Tuning a minibinder against a Streptomyces acyl carrier protein

The target is an acyl carrier protein from an unclassified Streptomyces: MTVPRPLTKDELVRILASYGDRSPADVPDRVDSLEVAWVVHTVEERFGVELDLDDAQLTRMVTLDSVLDVLGSAVAAVAVAPDLPGPSAPSSPSALAVPGGERVGDTASGG

The starting binder has 87 residues: SSEEEEEELKKILEELKELYEEIIEILKEELDNFDDPLFGIIFKELLENIKEVFESSGEFPLSFLRKLKRIIRSFIVAYEERKREEK

The predicted pose of the binder on its target:
């Protein structure tokens, strides 16, 4: 199991190069939506995580640097909370275990 | 189950077709005169990306198609919000 960590620019370029069946040197700075979808999919599969990106994050990813910035932050946030990425909490609807306590900085140091 | 995944795939492909038509209408209405010309570039690329999904003989992972659909919808939402602010 690979520990989630921010993607490096070299890793991003290699993912895009492989996707487009081209040399890393030929990967342009501009990243289209098909490539973004592939990169997000690849990161989720590689690290076993689900990245919950909002509309602002998704539309911001149009260059190599913006993809790195958005995904780096998203992966870092998941790495801080390495437990189950979501659905286990819904099985306890009366377990308001999160009320009031959700803002005690767990997003920053929950790991 | 495989049956649930095939039904989800069919729904996502139908949604991509609807998004394709919506982008066509946006491009027709703007006639390439977007206030932010980046939207014109992006929307034309989104059309090509959707075409790639339908024209490719290869199968795409379901999680990839979910992401693509989300991304396309996010750009349309961003465009619509921009238009609302321009009024």
């Amino acid at each position: 199991m690979t520990v989630p960590r921010p993607l490096t620019k070299d890793e991003l370029v290699r993912i895009l190069a492989s996707y487009g069946d081209r040399s890393p040197a030929d990967v342009p700075d501009r990243v289209d939506s098909l490539e973004v979808a592939w990169v997000v999919h690849t990161v989720e599969e590689r690290f076993g995580v689900e990245l919950d990106l909002d509309d602002a994050q998704l539309t911001r990813m149009v260059t190599l640097d913006s993809v790195l910035d958005v995904l780096g932050s998203a992966v870092a946030a998941v790495a801080v909370a390495p437990d189950l990425p979501g659905p286990s909490a819904p099985s306890s609807p009366s377990a308001l275990a999160v009320p009031g306590g959700e803002r005690v900085g767990d997003t920053a140091s929950g790991g | 189950s495989s049956e649930e995944e095939e039904e989800e795939l069919k729904k996502i492909l139908e949604e991509l077709k609807e998004l394709y038509e919506e982008i066509i209408e946006i491009l027709k209405e703007e006639l390439d005169n977007f206030d932010d010309p980046l939207f014109g570039i992006i929307f034309k690329e989104l059309l090509e990306n959707i075409k790639e999904v339908f024209e490719s003989s290869g199968e795409f992972p379901l999680s990839f198609l979910r992401k693509l659909k989300r991304i396309i919808r996010s750009f349309i939402v961003a465009y619509e919000e921009r238009k609302r602010e321009e009024k």

The site is largely helical. Target residues Leu34, Val36, Ala37, Trp38, Val40 and Leu58 offer a nonpolar surface, bordered by polar groups including Arg30, Asp32, Ser33, His41, Glu44, Asp55 and Thr59. The binder meets it with its second and third helices and the loop between them. The structures here are models, so read every effect on binding as a prediction. Each step mutates the template, meaning the best binder so far, and is judged against it.

Step 1. We begin with Phe64Arg/Arg70Lys, in helix 3. Phe64 lies against target Leu34, Ala37, Trp38 and His41, while Arg70 hydrogen-bonds to the target's Leu53 backbone and touches its Leu58. The predicted effect on binding is strongly detrimental. No reliable complex emerges. Putting a charge on that mostly nonpolar patch is a plausible cause, though either mutation could contribute.

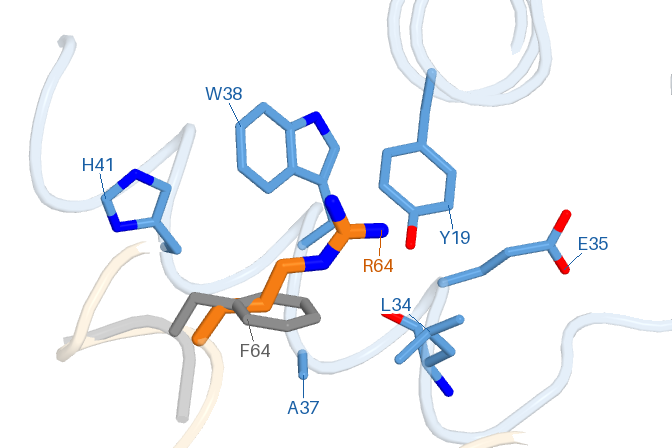
Phe64Arg on the template's pose near target Leu34, Ala37, Trp38 and His41, with the old side chain gray, the new one orange and target residues blue. Each close-up shows one of several predicted models, with close polar atoms joined by dashes; the discussion ignores those that don't recur across predictions.

Step 2. Glu45Gln/Val53Trp changes helix 2, where Glu45 forms a salt bridge with target Arg30 and Val53 grazes target Leu34. The predicted strength of binding shrinks sharply. Gln45 rests against target Asp32, and Trp53 finds no lasting partner. The bulky indole may fit poorly, but the mutations cannot be separated.

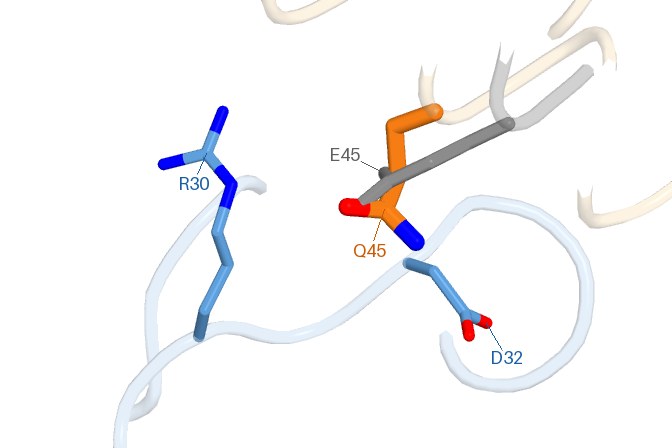
Glu45Gln with target Arg30 and Asp32.

Step 3. Next is Glu45Asp/Phe75Leu, involving that same salt bridge and a helix 3 ring that leans on target Thr59. In the models, this mutant looks like a step backward. Both contacts survive, although binder Ser74 loses touch with target Leu58. The smaller side chains may fit less snugly.

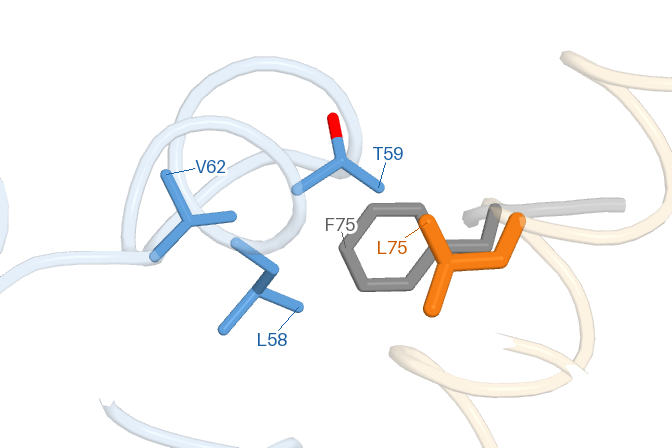
Phe75Leu with target Leu58, Thr59 and Val62.

Step 4. Ile72Leu alters a helix 3 residue with no regular target partner. The variant is predicted to bind less favorably than the template. Leu72 has no partner either, so the contacts leave this unexplained.

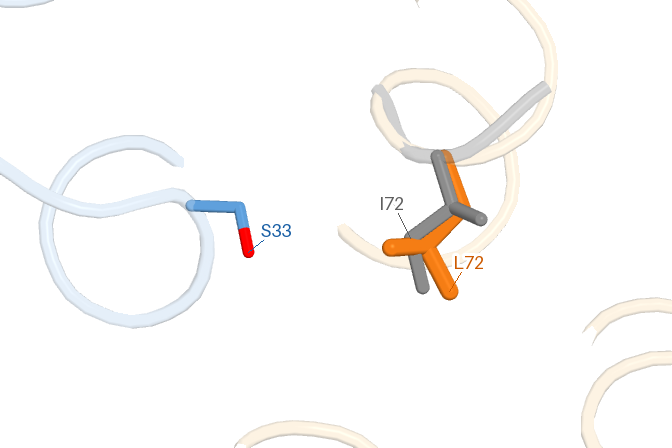
Ile72Leu with target Ser33.

Step 5. Ile42Ala/Leu68Asp combines a helix 2 residue that brushes target Arg30 and Val62 with a helix 3 residue seated on target Ser33, Leu34 and Ala37. The computed effect is very unfavorable. The binder's placement becomes uncertain. Burying a carboxylate at 68 is probably costly, though Ala42 may share the blame.

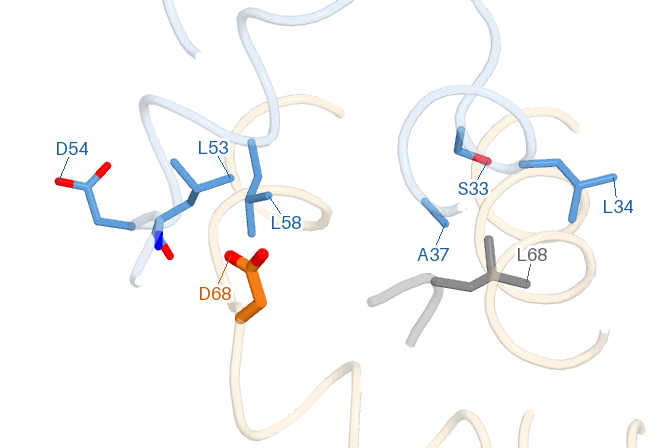
Leu68Asp on the template's pose, with target Ser33, Leu34 and Ala37.

Step 6. Now take Glu52Leu/Ile71Ala. Glu52, in helix 2, touches target Leu34, and Ile71, in helix 3, spans target Ser33, Val36, Ala37 and Leu58. Predicted binding weakens greatly. Leu52 only skims Leu34, and Ala71 only skims Leu58. Alanine probably leaves a gap where isoleucine filled the surface, but neither mutation is tested alone.

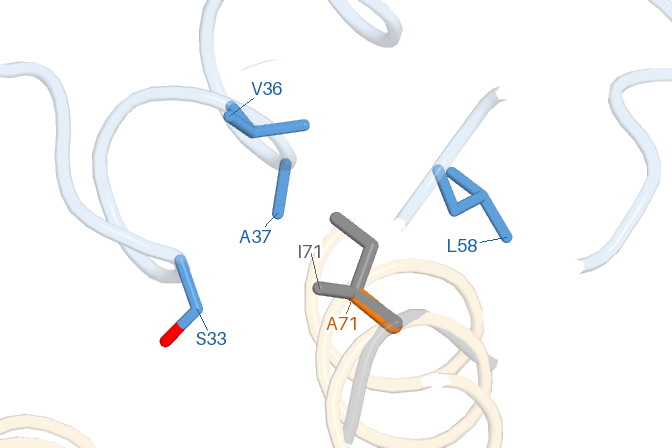
Ile71Ala with target Ser33, Val36, Ala37 and Leu58.

Step 7. Asn49Phe replaces a helix 2 amide that hydrogen-bonds to target Ser33 and touches target Leu34. As modeled, the mutant looks like a setback. The ring covers target Asp32, Ser33 and Leu34, while binder Ile71 loses Ser33. Packing apparently cannot replace hydrogen bonding at this polar spot.

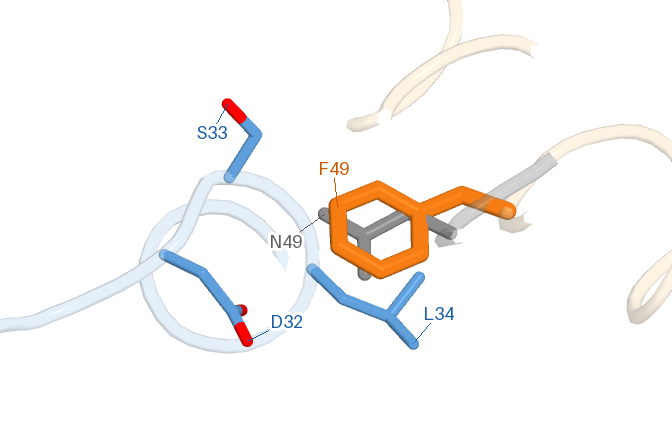
Asn49Phe with target Asp32, Ser33 and Leu34.

Step 8. Val53Gln/Phe64Lys revisits the valine near target Leu34 and the ring on the target's Ala37 and Trp38 patch. In the modeled complex, the variant is expected to bind far less favorably than the template. It has no convincing docked position. A charge at 64 is again suspect, again with a second mutation present.

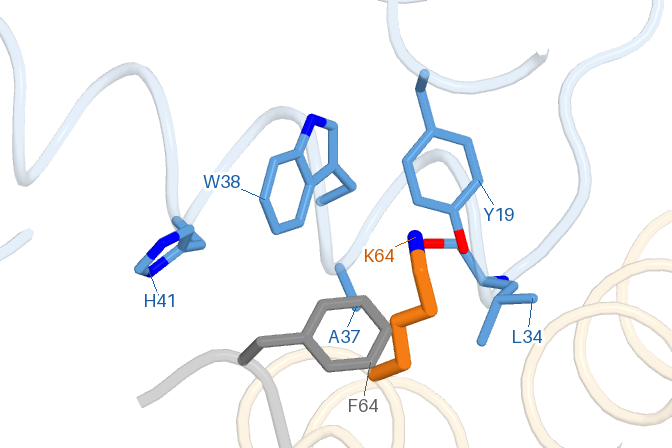
Phe64Lys on the template's pose, with target Leu34, Ala37, Trp38 and His41.

Step 9. Leu46Glu/Phe64Ala pairs that same ring with a helix 2 leucine just reaching target Ser33. The predicted effect is severely detrimental. The complex cannot be placed with confidence. Alanine may be too small to cover the patch, or Glu46 may disturb nonpolar packing.

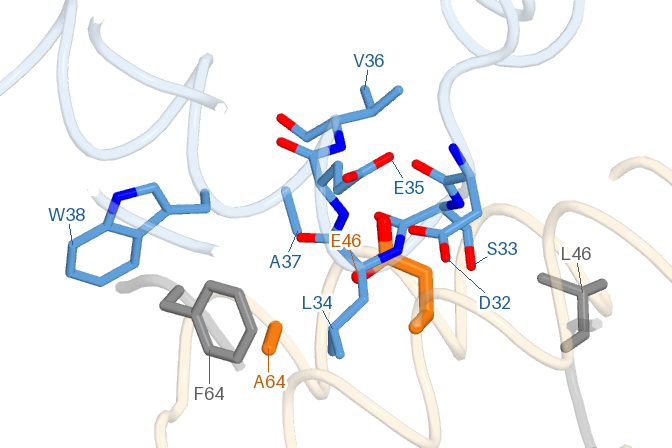
Phe64Ala and Leu46Glu on the template's pose, with target Ser33, Leu34, Ala37 and Trp38.

Step 10. Leu68Lys/Arg70Lys changes the leucine over target Ser33, Leu34 and Ala37 and the arginine at the target's Leu53 backbone. Computed binding strength falls steeply. No dependable arrangement appears. Position 68 may reject either charge, though Lys70, which lacks arginine's broad hydrogen-bonding group, could also matter.

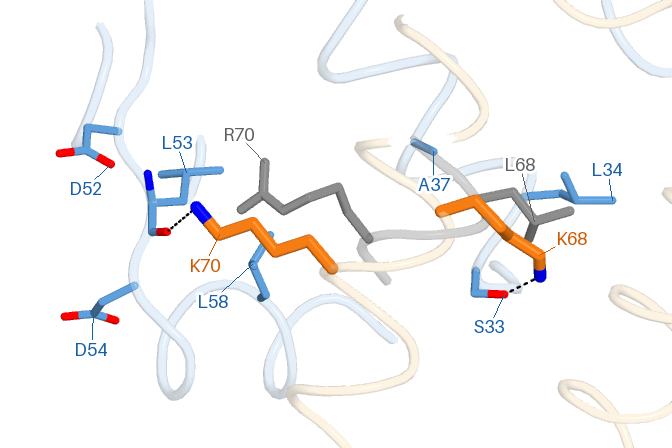
Leu68Lys and Arg70Lys with target Leu34, Ala37, Leu53 and Leu58.

Step 11. Glu45Leu removes the acid paired with target Arg30. Honestly, the prediction looks like a wash, and we keep the template. Leu45 makes no consistent contact. Binder Asn49 trades its hydrogen bond with target Ser33 for one with the Leu34 backbone, and binder Ile71 loses Ser33. The salt bridge seems dispensable, so its loss alone is unlikely to explain step 2.

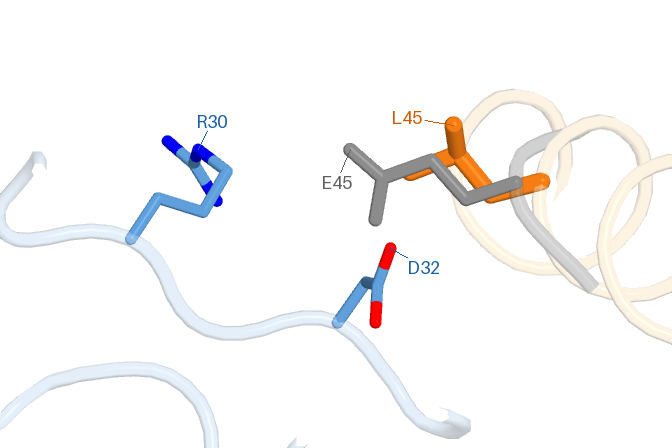
Glu45Leu with target Arg30 and Asp32.

Step 12. Leu68Gln puts a neutral amide where leucine meets target Ser33, Leu34 and Ala37. This variant is predicted to bind much less favorably than the template. The docking is unreliable. This single mutation, alongside the aspartate and lysine variants, suggests that position 68 needs a hydrophobic side chain.

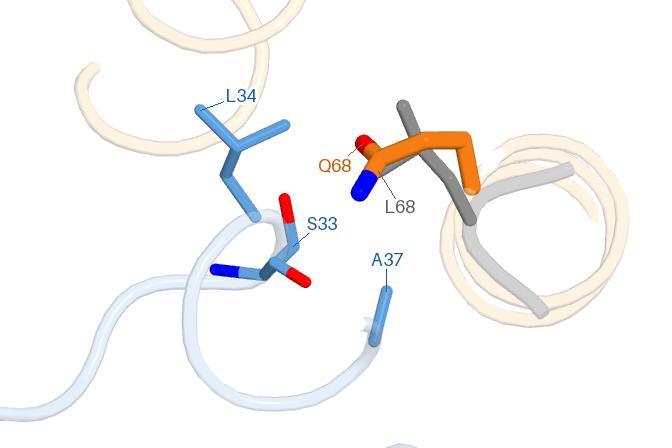
Leu68Gln on the template's pose, with target Ser33, Leu34 and Ala37.

Step 13. Phe75His swaps the ring resting on target Thr59. The predicted effect is favorable, and this becomes the template. His75 keeps the contact, while binder Asn49 exchanges its original Ser33 bond for hydrogen bonds to target Asp32 and the backbone of Ser33 and Leu34. A polar ring may suit threonine's neighborhood better than phenylalanine or leucine, and may subtly reseat the binder.

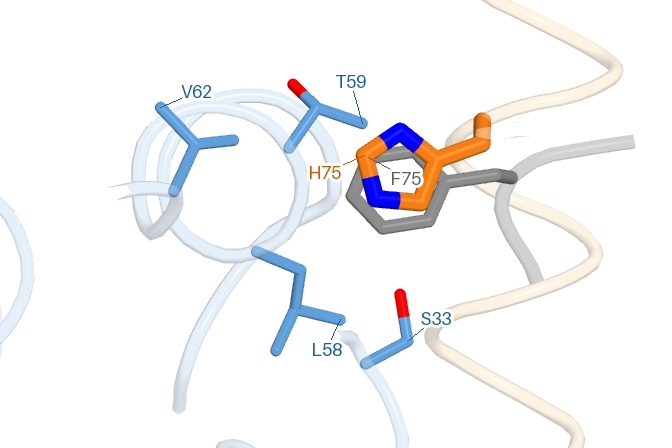
Phe75His with target Ser33, Leu58, Thr59 and Val62.

Step 14. Ile42Lys changes a residue in faint contact with target Arg30. The predicted strength of binding persists, and the template stays. Lys42 lightly brushes target Ser33 and Val62. Its long, flexible chain may stand in for isoleucine while keeping the charge in water.

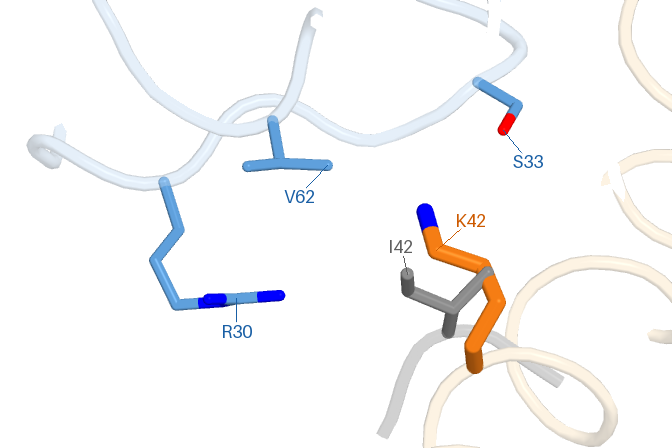
Ile42Lys with target Arg30, Ser33 and Val62.

Step 15. In Ile41Leu/Phe64Val, the helix 2 isoleucine grazes target Arg30, and the ring covers target Leu34, Ala37, Trp38 and His41. The modeled mutant looks like an improvement, and both mutations carry forward. Leu41 settles against Arg30. Val64 retains Ala37, Trp38 and His41, while binder Val53 and Phe60 now press on Leu34. A compact hydrophobe may let its neighbors close in, but neither mutation can claim the credit alone.

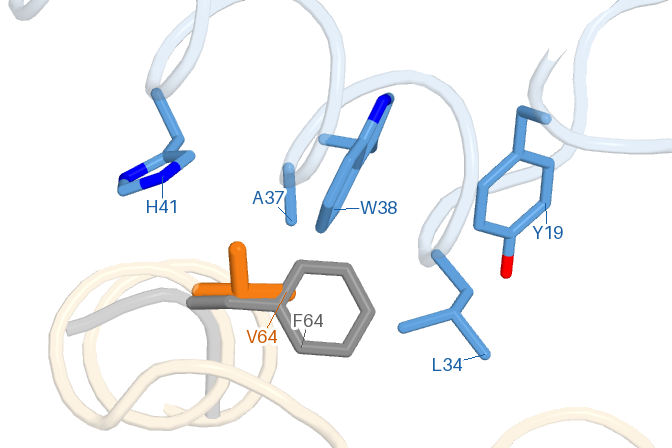
Phe64Val with target Tyr19, Leu34, Ala37, Trp38 and His41.

Step 16. Ile42Thr returns to the residue skirting target Arg30 and Val62. The variant's computed binding is far less favorable than the template's. The binder shifts, and Thr42 has no stable partner. Binder Leu41 and Glu45 lose target Arg30, and binder Asn49 loses its bond to target Asp32. Binder Asp36 bonds to the target's Ser33 backbone but crowds the like-charged Asp32. Since lysine is tolerated, position 42 may need a substantial hydrocarbon portion, which threonine and alanine lack.

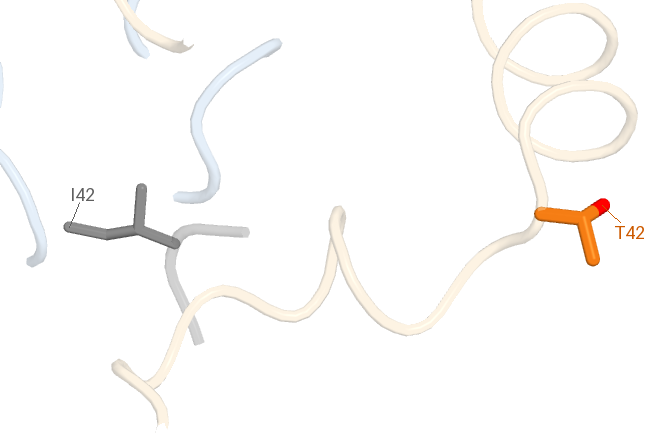
Ile42Thr, with the old binder laid onto the new pose and no target residue close enough to draw.

Step 17. Glu21Pro/Phe54Leu alters helices 1 and 2 at residues that make no sustained target contact. The predicted effect is strongly detrimental. Neither replacement engages the target, yet the same interactions with target Arg30 and Asp32 disappear. Proline may disrupt helix 1, or leucine may loosen the binder's core.

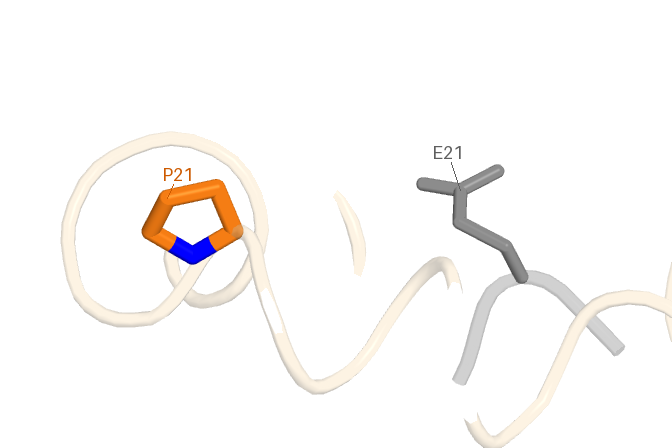
Glu21Pro, with the old binder laid onto the new pose and no target residue close enough to draw.

Step 18. Ser74Ala removes a helix 3 hydroxyl that hydrogen-bonds to target Asp55. Computed binding strength holds about level, so the template stays. Ala74 still touches Asp55, suggesting that the hydrogen bond adds little over what water supplies.

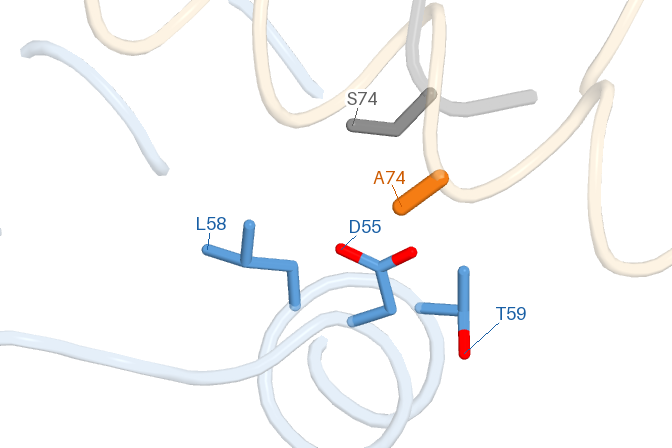
Ser74Ala with target Asp55, Leu58 and Thr59.

Step 19. Glu52Asn replaces an acid that rests on target Leu34 near the like-charged target Asp32. In the models, it looks like a draw, and the template is unchanged. Asn52 scarcely reaches Leu34, so reduced repulsion may offset reduced packing.

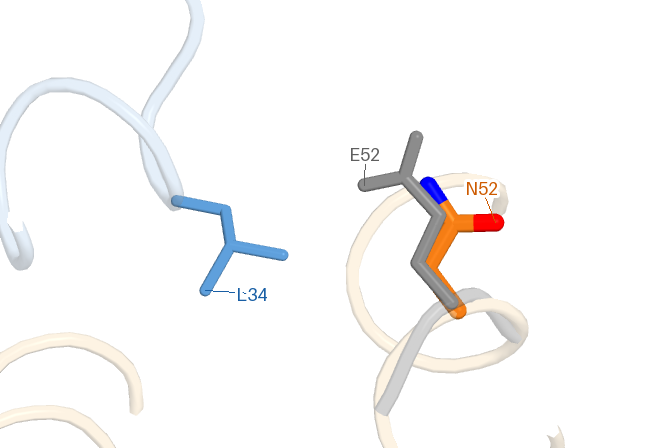
Glu52Asn with target Leu34.

The best design is therefore Ile41Leu/Phe64Val/Phe75His, with a confidently modeled interface and far better predicted binding than the start: SSEEEEEELKKILEELKELYEEIIEILKEELDNFDDPLFGLIFKELLENIKEVFESSGEFPLSVLRKLKRIIRSHIVAYEERKREEK

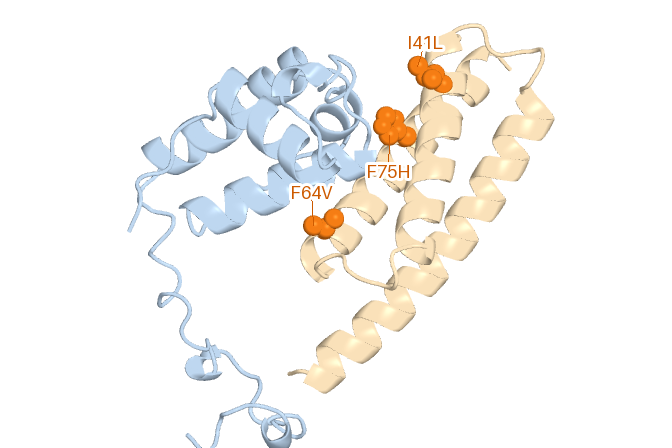
The final complex, with the target pale blue, the binder pale orange and the side chains that differ from the start as orange spheres.

So what does this target want? The predictions favor a hydrophobic center on binder helix 3: Leu68 on target Ser33 and Leu34, Val64 on target Ala37, Trp38 and His41, and Ile71 reaching target Val36 and Leu58. The evidence is cleanest at 68, since 64 and 71 change only in pairs. Binder Val53, Phe60 and Pro61 extend this packing.

Around that center, they favor Asn49 hydrogen-bonding to the target's Asp32 to Leu34 stretch, His75 beside target Thr59, and Leu41, seen only with Val64, against target Arg30. Binder Lys67 and Arg70 pair with target Glu44 and Asp55, though neither is tested alone. Positions 45, 52 and 74 each tolerate a replacement that removes their charge or hydroxyl.

The models argue against polar or charged residues at 68 and phenylalanine at 49 or threonine at 42, and more tentatively against charge at 64 and alanine at 64 or 71. They also counsel care away from the interface, where even Ile72Leu weakens predicted binding.